# Mutating a minibinder against Pseudomonas HicB

The starting design is a 69-residue minibinder that rests mainly by its first helix on the Pseudomonas pilus assembly protein HicB. Every structure and binding outcome described here is a computational prediction, with no measurement behind it.

Target sequence, possibly one domain of the protein: MNNRHRKIWEAIYHTPTSATVVFADIEALVVHLGGQVLERQGSRVKLVLREAQWRCHRPHPGKEAKKYQVEEAREFFQRAGVEL

Starting binder: GISDEAFSRLEEFAHRQRRILKRLPSPRVRRIIRRRLIRMARANGATREDYENFRDRIFGEGEPDDYNQ

Predicted complex (target, then binder):
């Protein structure tokens, strides 16, 4: 595990919910943890980690995840049973 | 399926409803949220499959489906 992924994790769990988390960083963290990013139609993706799935979309325009998406990511990691 | 914009609106809506249900987990609140979801899904042209995915996100699998009513 490198320092970059820990920083992404910490940013995702920052309170109050950050508006500056880059969605691609969430994807990179999922892959680092052994999960997958499955592309669907349009901007939609399905993230898979262990037994958990998360259907969402890549933000457009801009690269930042919406605040509710950051909250969804926390729930996804909780469903997956993953903690850094 | 639905447009990316409609998907995004339903996605954020479903997130907010789940937070409400976690705070106020009653049969009455579940009924209110179910009605809201049906209205929102219809307003955004959601397919049955899209509706069912958001329903399951809010309520978990096995929730009764009355989208066609």
């Amino acid at each position: 595990m490198n320092n970059r992924h820990r920083k992404i994790w910490e940013a995702i769990y920052h309170t109050p919910t950050s508006a500056t988390v880059v969605f691609a960083d969430i994807e990179a963290l999922v892959v680092h943890l052994g999960g997958q990013v499955l592309e669907r139609q349009g901007s939609r993706v399905k993230l898979v980690l262990r037994e958990a799935q998360w259907r969402c979309h890549r933000p457009h325009p801009g690269k930042e995840a919406k605040k509710y998406q950051v909250e969804e990511a926390r729930e996804f990691f909780q469903r997956a049973g993953v903690e850094l | 399926g639905i447009s990316d914009e409609a998907f995004s609106r339903l996605e954020e809506f479903a997130h907010r409803q789940r937070r409400i249900l976690k705070r106020l987990p009653s049969p009455r609140v579940r009924r209110i949220i179910r009605r809201r979801l049906i209205r929102m899904a219809r307003a955004n042209g959601a397919t049955r499959e899209d509706y069912e995915n958001f329903r399951d996100r809010i309520f978990g699998e096995g929730e009764p489906d009355d989208y066609n009513q």

At the binder's N-terminus, the backbones of Ile2 and Ser3 hydrogen-bond to target Arg44, and Asp4 forms a salt bridge with it. Along the first helix, Phe7, Ser8 and Glu11 meet the target's strands around His57. Binder Glu12, His15, Arg18 and Arg19 face a helical stretch of the target that carries Tyr68, Glu71, Glu72 and Glu75. From the third helix, binder Arg57 reaches the backbone of target Arg55.

Each mutant is made from and compared with the template, meaning the best design so far. At first this is the starting design.

## Glu11→Trp

Binder Glu11, in the first helix, lies against target Cys56 and Tyr68 and hydrogen-bonds to His57 and Tyr68. With tryptophan here, predicted binding is weaker. The mutant cannot be placed reliably on the target, probably because a bulky indole cannot accept hydrogen bonds as the carboxylate does.

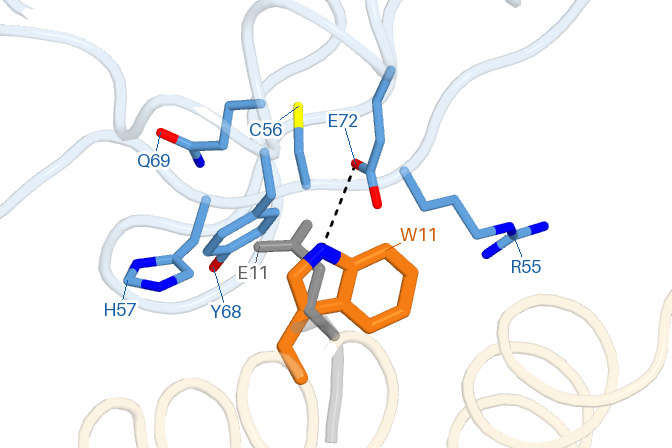
Glu11→Trp, with the old side chain in gray, the new one in orange and target residues, including Cys56, His57 and Tyr68, in blue. Here and below, any dashes link polar atoms that lie close in one sampled model; a bond that most other predictions lack is treated as absent in the text.

## Lys22→Gly

Further along the first helix, binder Lys22 only grazes target Glu75. Computed binding goes down when it becomes glycine, and no clear binding mode emerges. So faint a contact hardly explains the loss. Glycine's flexibility may loosen the helix, and a positive charge near an acidic patch also disappears.

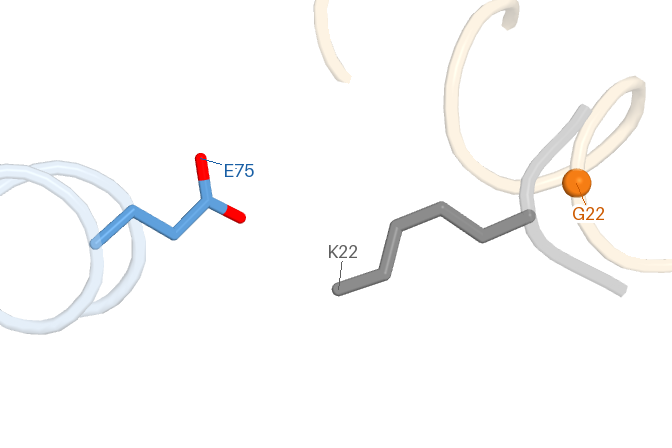
Lys22→Gly, shown with target Glu75.

## Glu12→Phe

Binder Glu12 leans on target Tyr68 from the first helix. Phenylalanine leaves predicted binding about the same, so the template stays. The new ring also rests on Tyr68, while binder Glu11 gains a hydrogen bond to the backbone of target His57 and binder Asp50 a salt bridge to target Arg55. Extra contacts in a model need not make a better design.

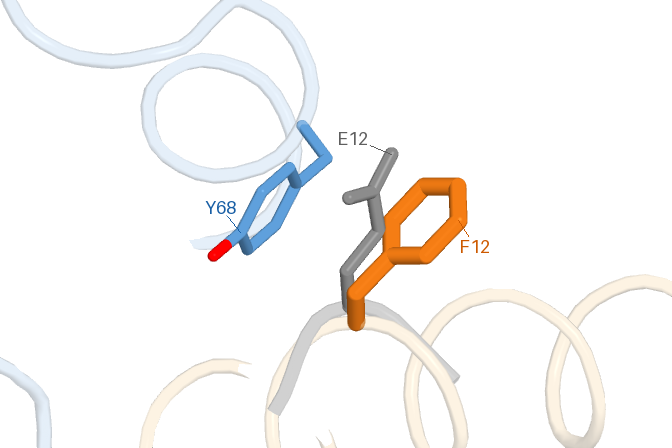
Glu12→Phe beside target Tyr68.

## Glu12→Gly

This mutation removes the binder side chain at position 12, which touches target Tyr68. The mutant is a poorer predicted binder, with an uncertain position on the target. Since phenylalanine is tolerated, the lost charge is an unlikely cause. The site more plausibly needs a side chain to cover the tyrosine or support the helix.

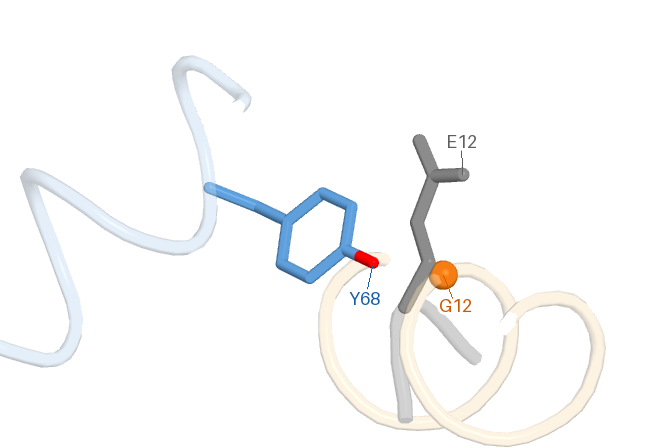
Glu12→Gly beside target Tyr68.

## Ile2→Gln

Ile2, in the binder's N-terminal loop, hydrogen-bonds to target Arg44 through its backbone. Glutamine here is expected to reduce affinity greatly, and the model finds no convincing arrangement for the complex. Glutamine could make the same backbone bond, so the contacts do not explain the result.

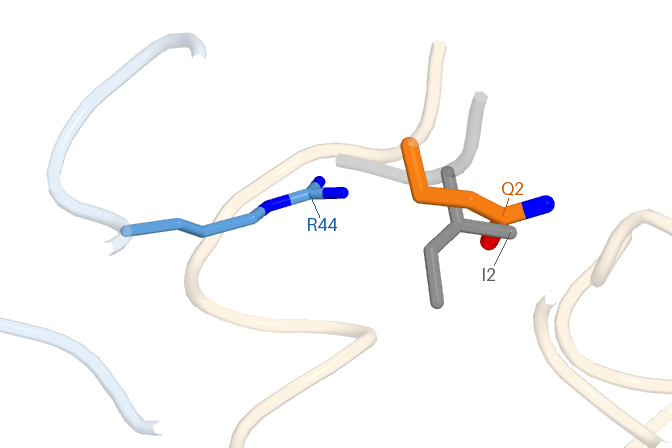
Ile2→Gln near target Arg44, with the mutant laid onto the template's pose.

## Arg57→Tyr

Binder Arg57, in the third helix, hydrogen-bonds to the backbone of target Arg55. Predicted binding is weaker with tyrosine, and the binder's placement becomes doubtful. A rigid ring may fit poorly where a slender, flexible side chain approaches the target strand.

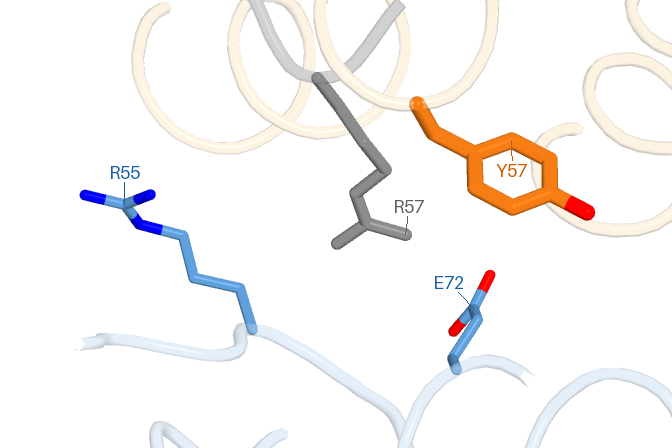
Arg57→Tyr with target Arg55 and Glu72.

## Arg57→Trp

A larger ring now replaces the binder arginine that reaches the backbone of target Arg55. Computed binding goes down, and there is no dependable pose to inspect. Either the lost hydrogen bond or the aromatic bulk could be responsible, since tyrosine and tryptophan each change both features.

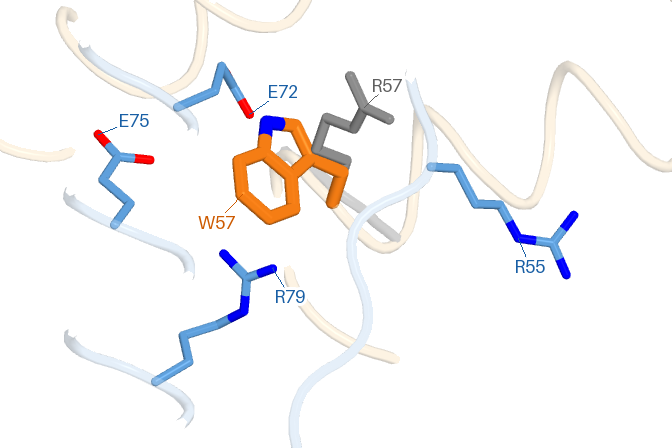
Arg57→Trp laid onto the template's pose, with target Arg55, Glu72, Glu75 and Arg79.

## Glu11→Phe

Phenylalanine takes the place of binder Glu11, the hydrogen-bonding partner of target His57 and Tyr68. This mutant is a far poorer predicted binder and has no well-defined place on the target. Aromatic neighbours can make a site look hydrophobic, but these seem to need a partner for their polar groups, which a phenyl ring cannot supply.

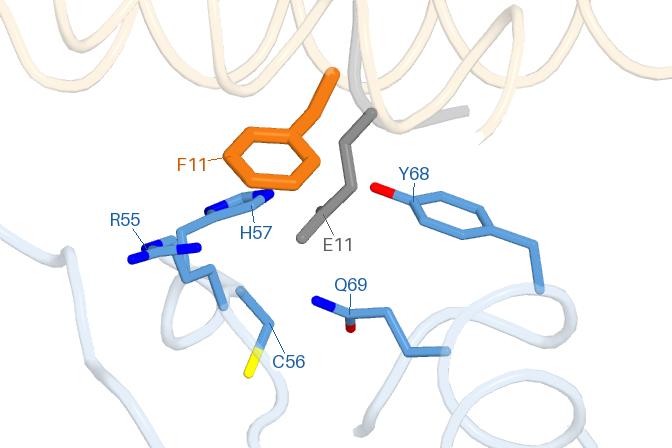
Glu11→Phe among target residues including Cys56, His57 and Tyr68.

## Arg57→Ser

Binder Arg57, with its bond to the backbone of target Arg55, is shortened to serine. Computed binding is essentially unchanged, and the template keeps its arginine. Serine makes no persistent contact with the target, so the hydrogen bond appears dispensable. This points to bulk or shape as the trouble with the aromatic mutants, and shows how a small residue can separate two explanations.

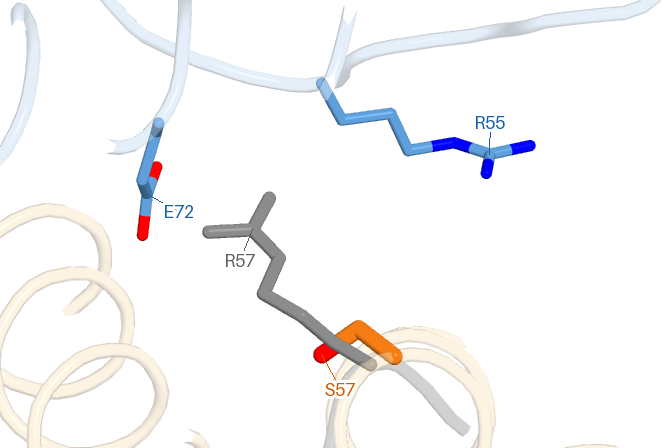
Arg57→Ser with target Arg55 and Glu72.

## Asp4→Gln

At the start of the first helix, binder Asp4 nestles against target Gly42 and Ser43, hydrogen-bonds to the serine's backbone and side chain, and pairs with target Arg44. Glutamine makes predicted binding much weaker, leaving the complex unresolved. Losing the negative charge near a basic part of the target is a plausible cause, though the side chain also grows longer.

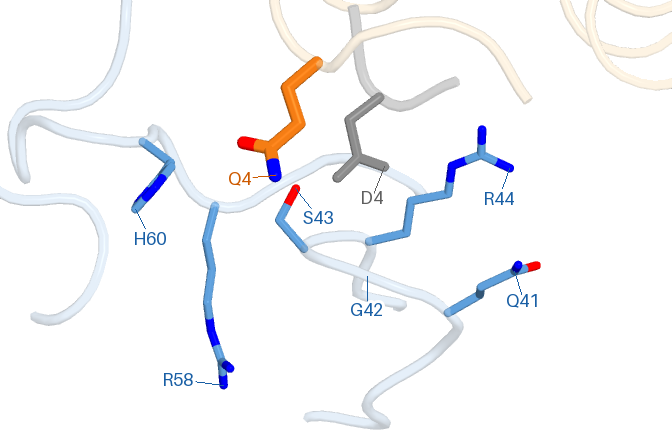
Asp4→Gln with nearby target residues, including Gly42, Ser43 and Arg44.

## His15→Arg

Binder His15, midway along the first helix, touches target Tyr68, Glu71 and Glu72 and hydrogen-bonds to both glutamates. The change to arginine is expected to reduce affinity, and it yields no trustworthy pose. Although a positive charge should suit these acids, the compact histidine ring may fit among them and the tyrosine in a way that arginine cannot.

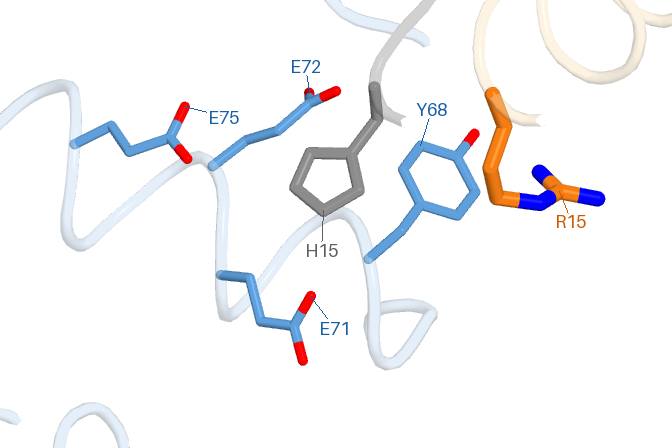
His15→Arg with target Tyr68, Glu71, Glu72 and Glu75.

## Asn53→Trp

In the third helix, binder Asn53 makes only glancing contact with target Arg55. With tryptophan, predicted binding is stronger, and this mutant becomes the template.

The indole lies against target Trp54 and Arg55, and its broad face probably supplies packing that asparagine is too small to offer. Other contacts adjust too. Binder Phe7 trades target His57 for Arg55, while binder Arg57 gives up its backbone bond, forms a salt bridge with target Glu75 and comes close to the like-charged target Arg79.

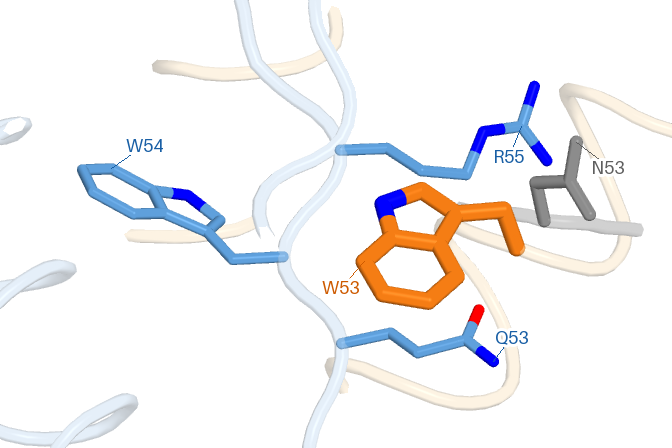
Asn53→Trp with target Gln53, Trp54 and Arg55.

## Lys22→Arg

In the template carrying Trp53, binder Lys22 forms a salt bridge with target Glu75. Arginine gives a comparable predicted binder and is not carried forward. It makes the same salt bridge, suggesting that either long, positive, helix-friendly residue can serve where glycine falls short.

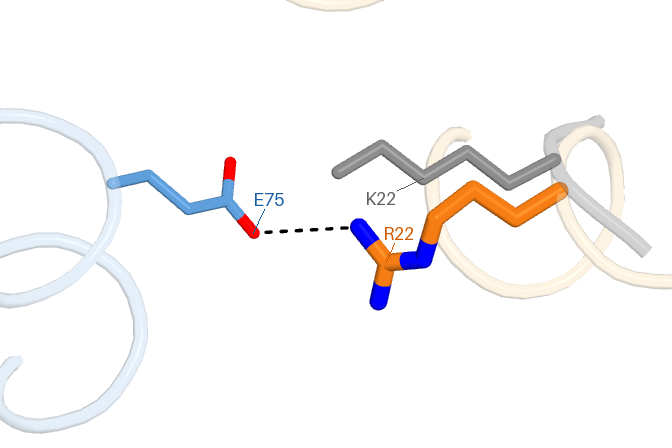
Lys22→Arg beside target Glu75.

## Glu11→Met

Binder Glu11 still touches target Cys56 and hydrogen-bonds to target His57 and Tyr68. Computed binding goes down with methionine, and the docking becomes uncertain. Methionine is flexible and much closer to glutamate in size than the aromatics are. The likely problem common to all three replacements is therefore the missing carboxylate.

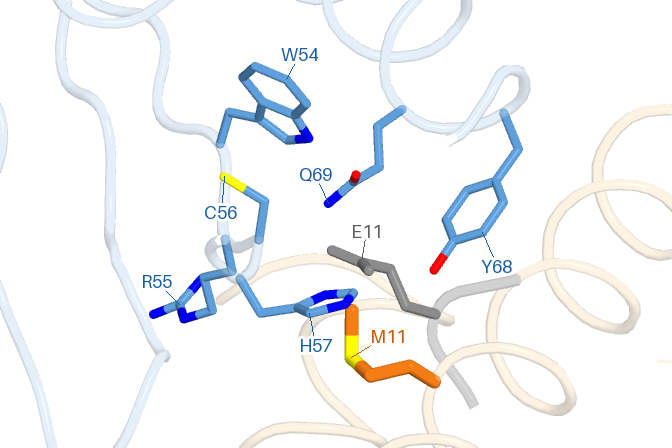
Glu11→Met with target residues including Cys56, His57 and Tyr68.

## Glu12→Phe alongside Trp53

Binder Glu12, still resting on target Tyr68, becomes phenylalanine in the current template. Predicted binding holds about level, and glutamate stays. As before, the ring keeps the tyrosine contact and binder Glu11 gains a bond to the backbone of target His57. Both backgrounds suggest that this contact gains little from being aromatic.

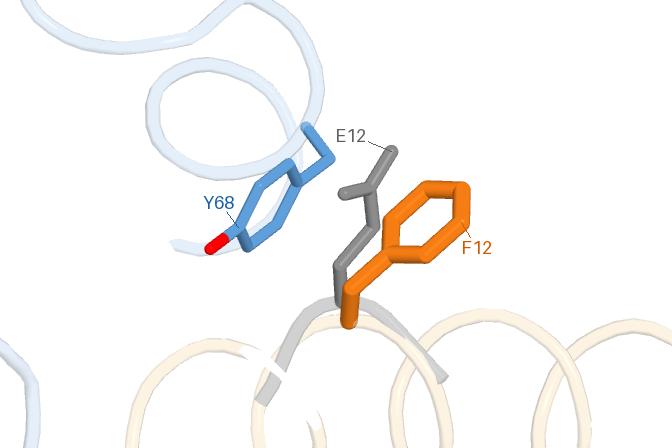
Glu12→Phe in the Trp53 template, with target Tyr68.

## Arg57→Asp

Binder Arg57 now forms salt bridges with target Glu72 and Glu75 while lying against the positive target Arg79. The aspartate mutant is a poorer predicted binder, and its orientation cannot be established. Reversing the charge might relieve repulsion from Arg79, but it puts an acid near the glutamates. That probably costs more, considering that neutral serine is tolerated in the starting design.

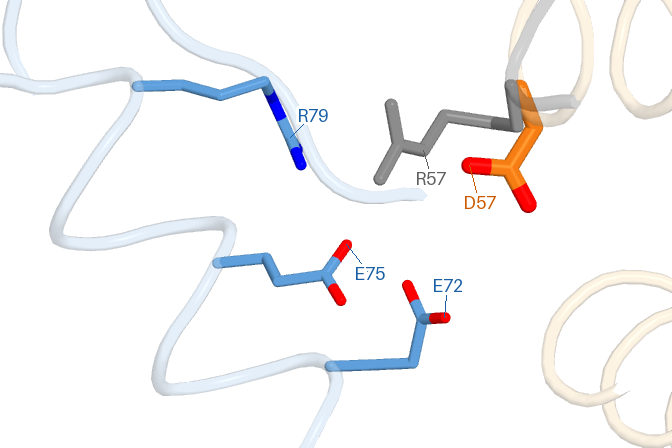
Arg57→Asp laid onto the template's pose, with target Glu72, Glu75 and Arg79.

## Asp4→Glu

Binder Asp4 hydrogen-bonds to target Ser43 and forms a salt bridge with target Arg44. Glutamate keeps the charge and adds one methylene group. Computed binding goes up sharply, and the mutant, carrying both Glu4 and Trp53, becomes the template.

The binder shifts on the target, and Glu4 itself holds no lasting contact. Binder Ile2 loses its backbone bond to target Arg44. Binder Phe7 leaves target Arg55 and Cys56 and, together with Glu11, settles against target His57, while binder Arg18 approaches the like-charged target Arg79.

The gain may come from this new seating as a whole, although the contacts do not reveal why glutamate brings it about. The contrast with similarly sized glutamine, tested on the earlier template, hints that negative charge matters here.

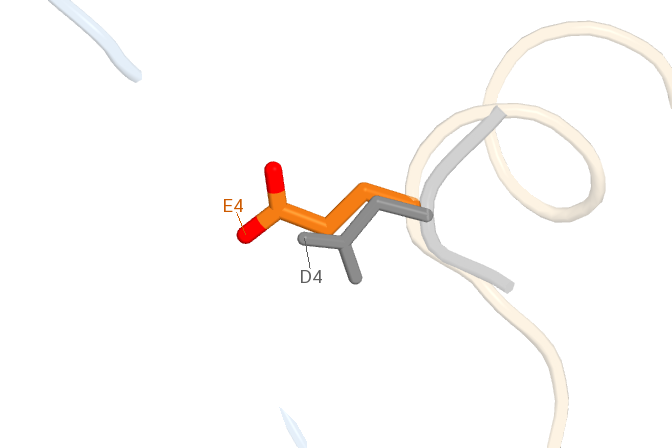
Asp4→Glu, with the old binder laid onto the new pose and no target residue close enough to be drawn.

## Trp53→Asp

In the shifted pose, binder Trp53 lies against target Arg40, Arg44, Val45 and Arg55. Aspartate is expected to reduce affinity severely, and no credible complex results. An acid might seem suited to such basic surroundings, but arginines also offer flat guanidinium groups and aliphatic stems for a ring to lie on. The site appears to reward broad packing, which neither aspartate nor the original asparagine provides.

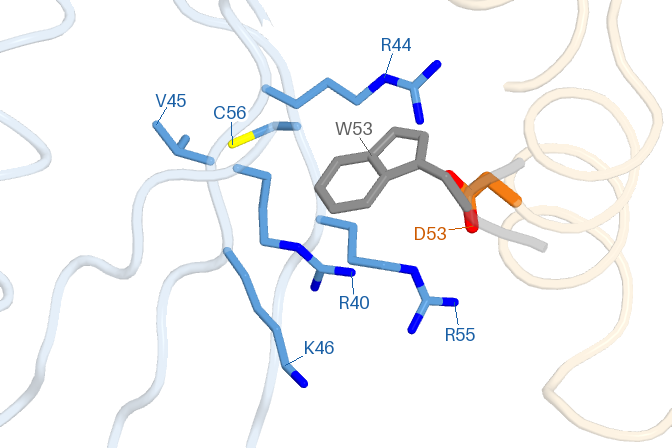
Trp53→Asp with target residues including Arg40, Arg44, Val45 and Arg55.

## Asp50→Glu

Binder Asp50, about one turn from Trp53 in the third helix, forms a salt bridge with target Arg44. Predicted binding is far weaker with glutamate, so the template stands. The mutant has no reliable pose. Because the charge is preserved, geometry is the likely cause: the longer side chain may misplace the carboxylate. The same small substitution thus has opposite effects at binder positions 4 and 50.

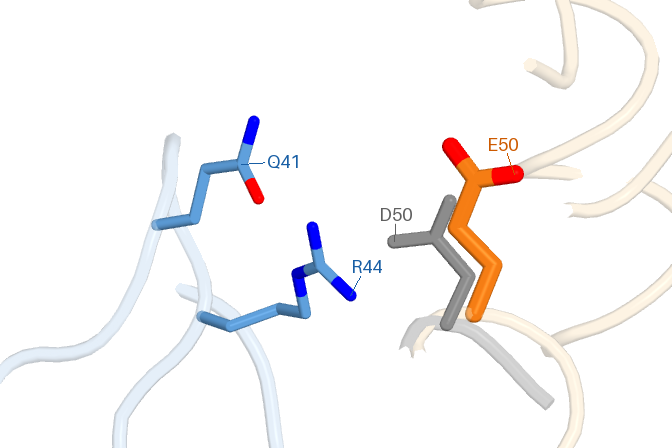
Asp50→Glu with target Gln41 and Arg44.

## The final design: Asp4→Glu with Asn53→Trp

The best design overall carries these two mutations and is a far better predicted binder than the starting design, with a confidently modelled interface.

Final binder: GISEEAFSRLEEFAHRQRRILKRLPSPRVRRIIRRRLIRMARANGATREDYEWFRDRIFGEGEPDDYNQ

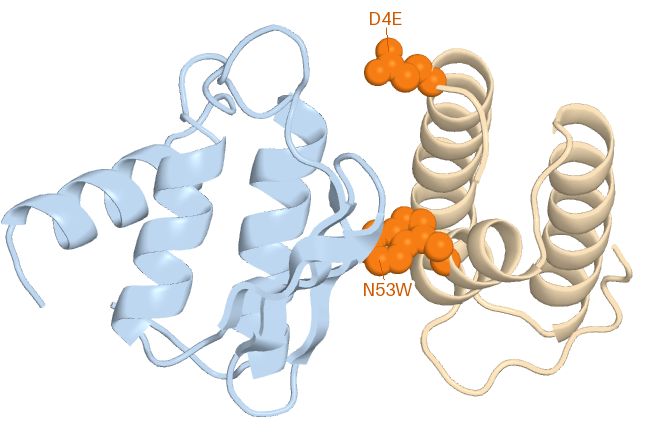
The whole final complex, with the target in pale blue, the binder in pale orange and the side chains from Asp4→Glu and Asn53→Trp as orange spheres.

## What this target wants from a binder

On the target's arginine-rich strands, the predictions favor aromatic packing flanked by acids. Binder Trp53 covers target Arg40, Arg44, Val45 and Arg55, and binder Phe7 rests on target Arg44 and His57. Binder position 50 does better with a short aspartate to pair with target Arg44. Binder Asp56 and Glu61 form salt bridges with target Arg55, though, like Phe7, they are untested by mutation.

Around target His57 and Tyr68, the favored binder residues are a hydrogen-bonding glutamate at 11 and a compact histidine at 15, while position 12 accepts glutamate or phenylalanine. The target's helical Glu72 and Glu75 are met by positive binder side chains: Arg18, Arg57, and lysine or arginine at 22. Glutamate is favored at binder position 4 despite having no steady partner.

The predictions argue against hydrophobic replacements at binder position 11, glycine at 12 or 22, glutamine at 2 or 4, arginine at 15, glutamate at 50, aspartate at 53, and aromatic rings or aspartate at 57. Across this interface, they favor matching the target's charges only when the side chain's length and shape also fit.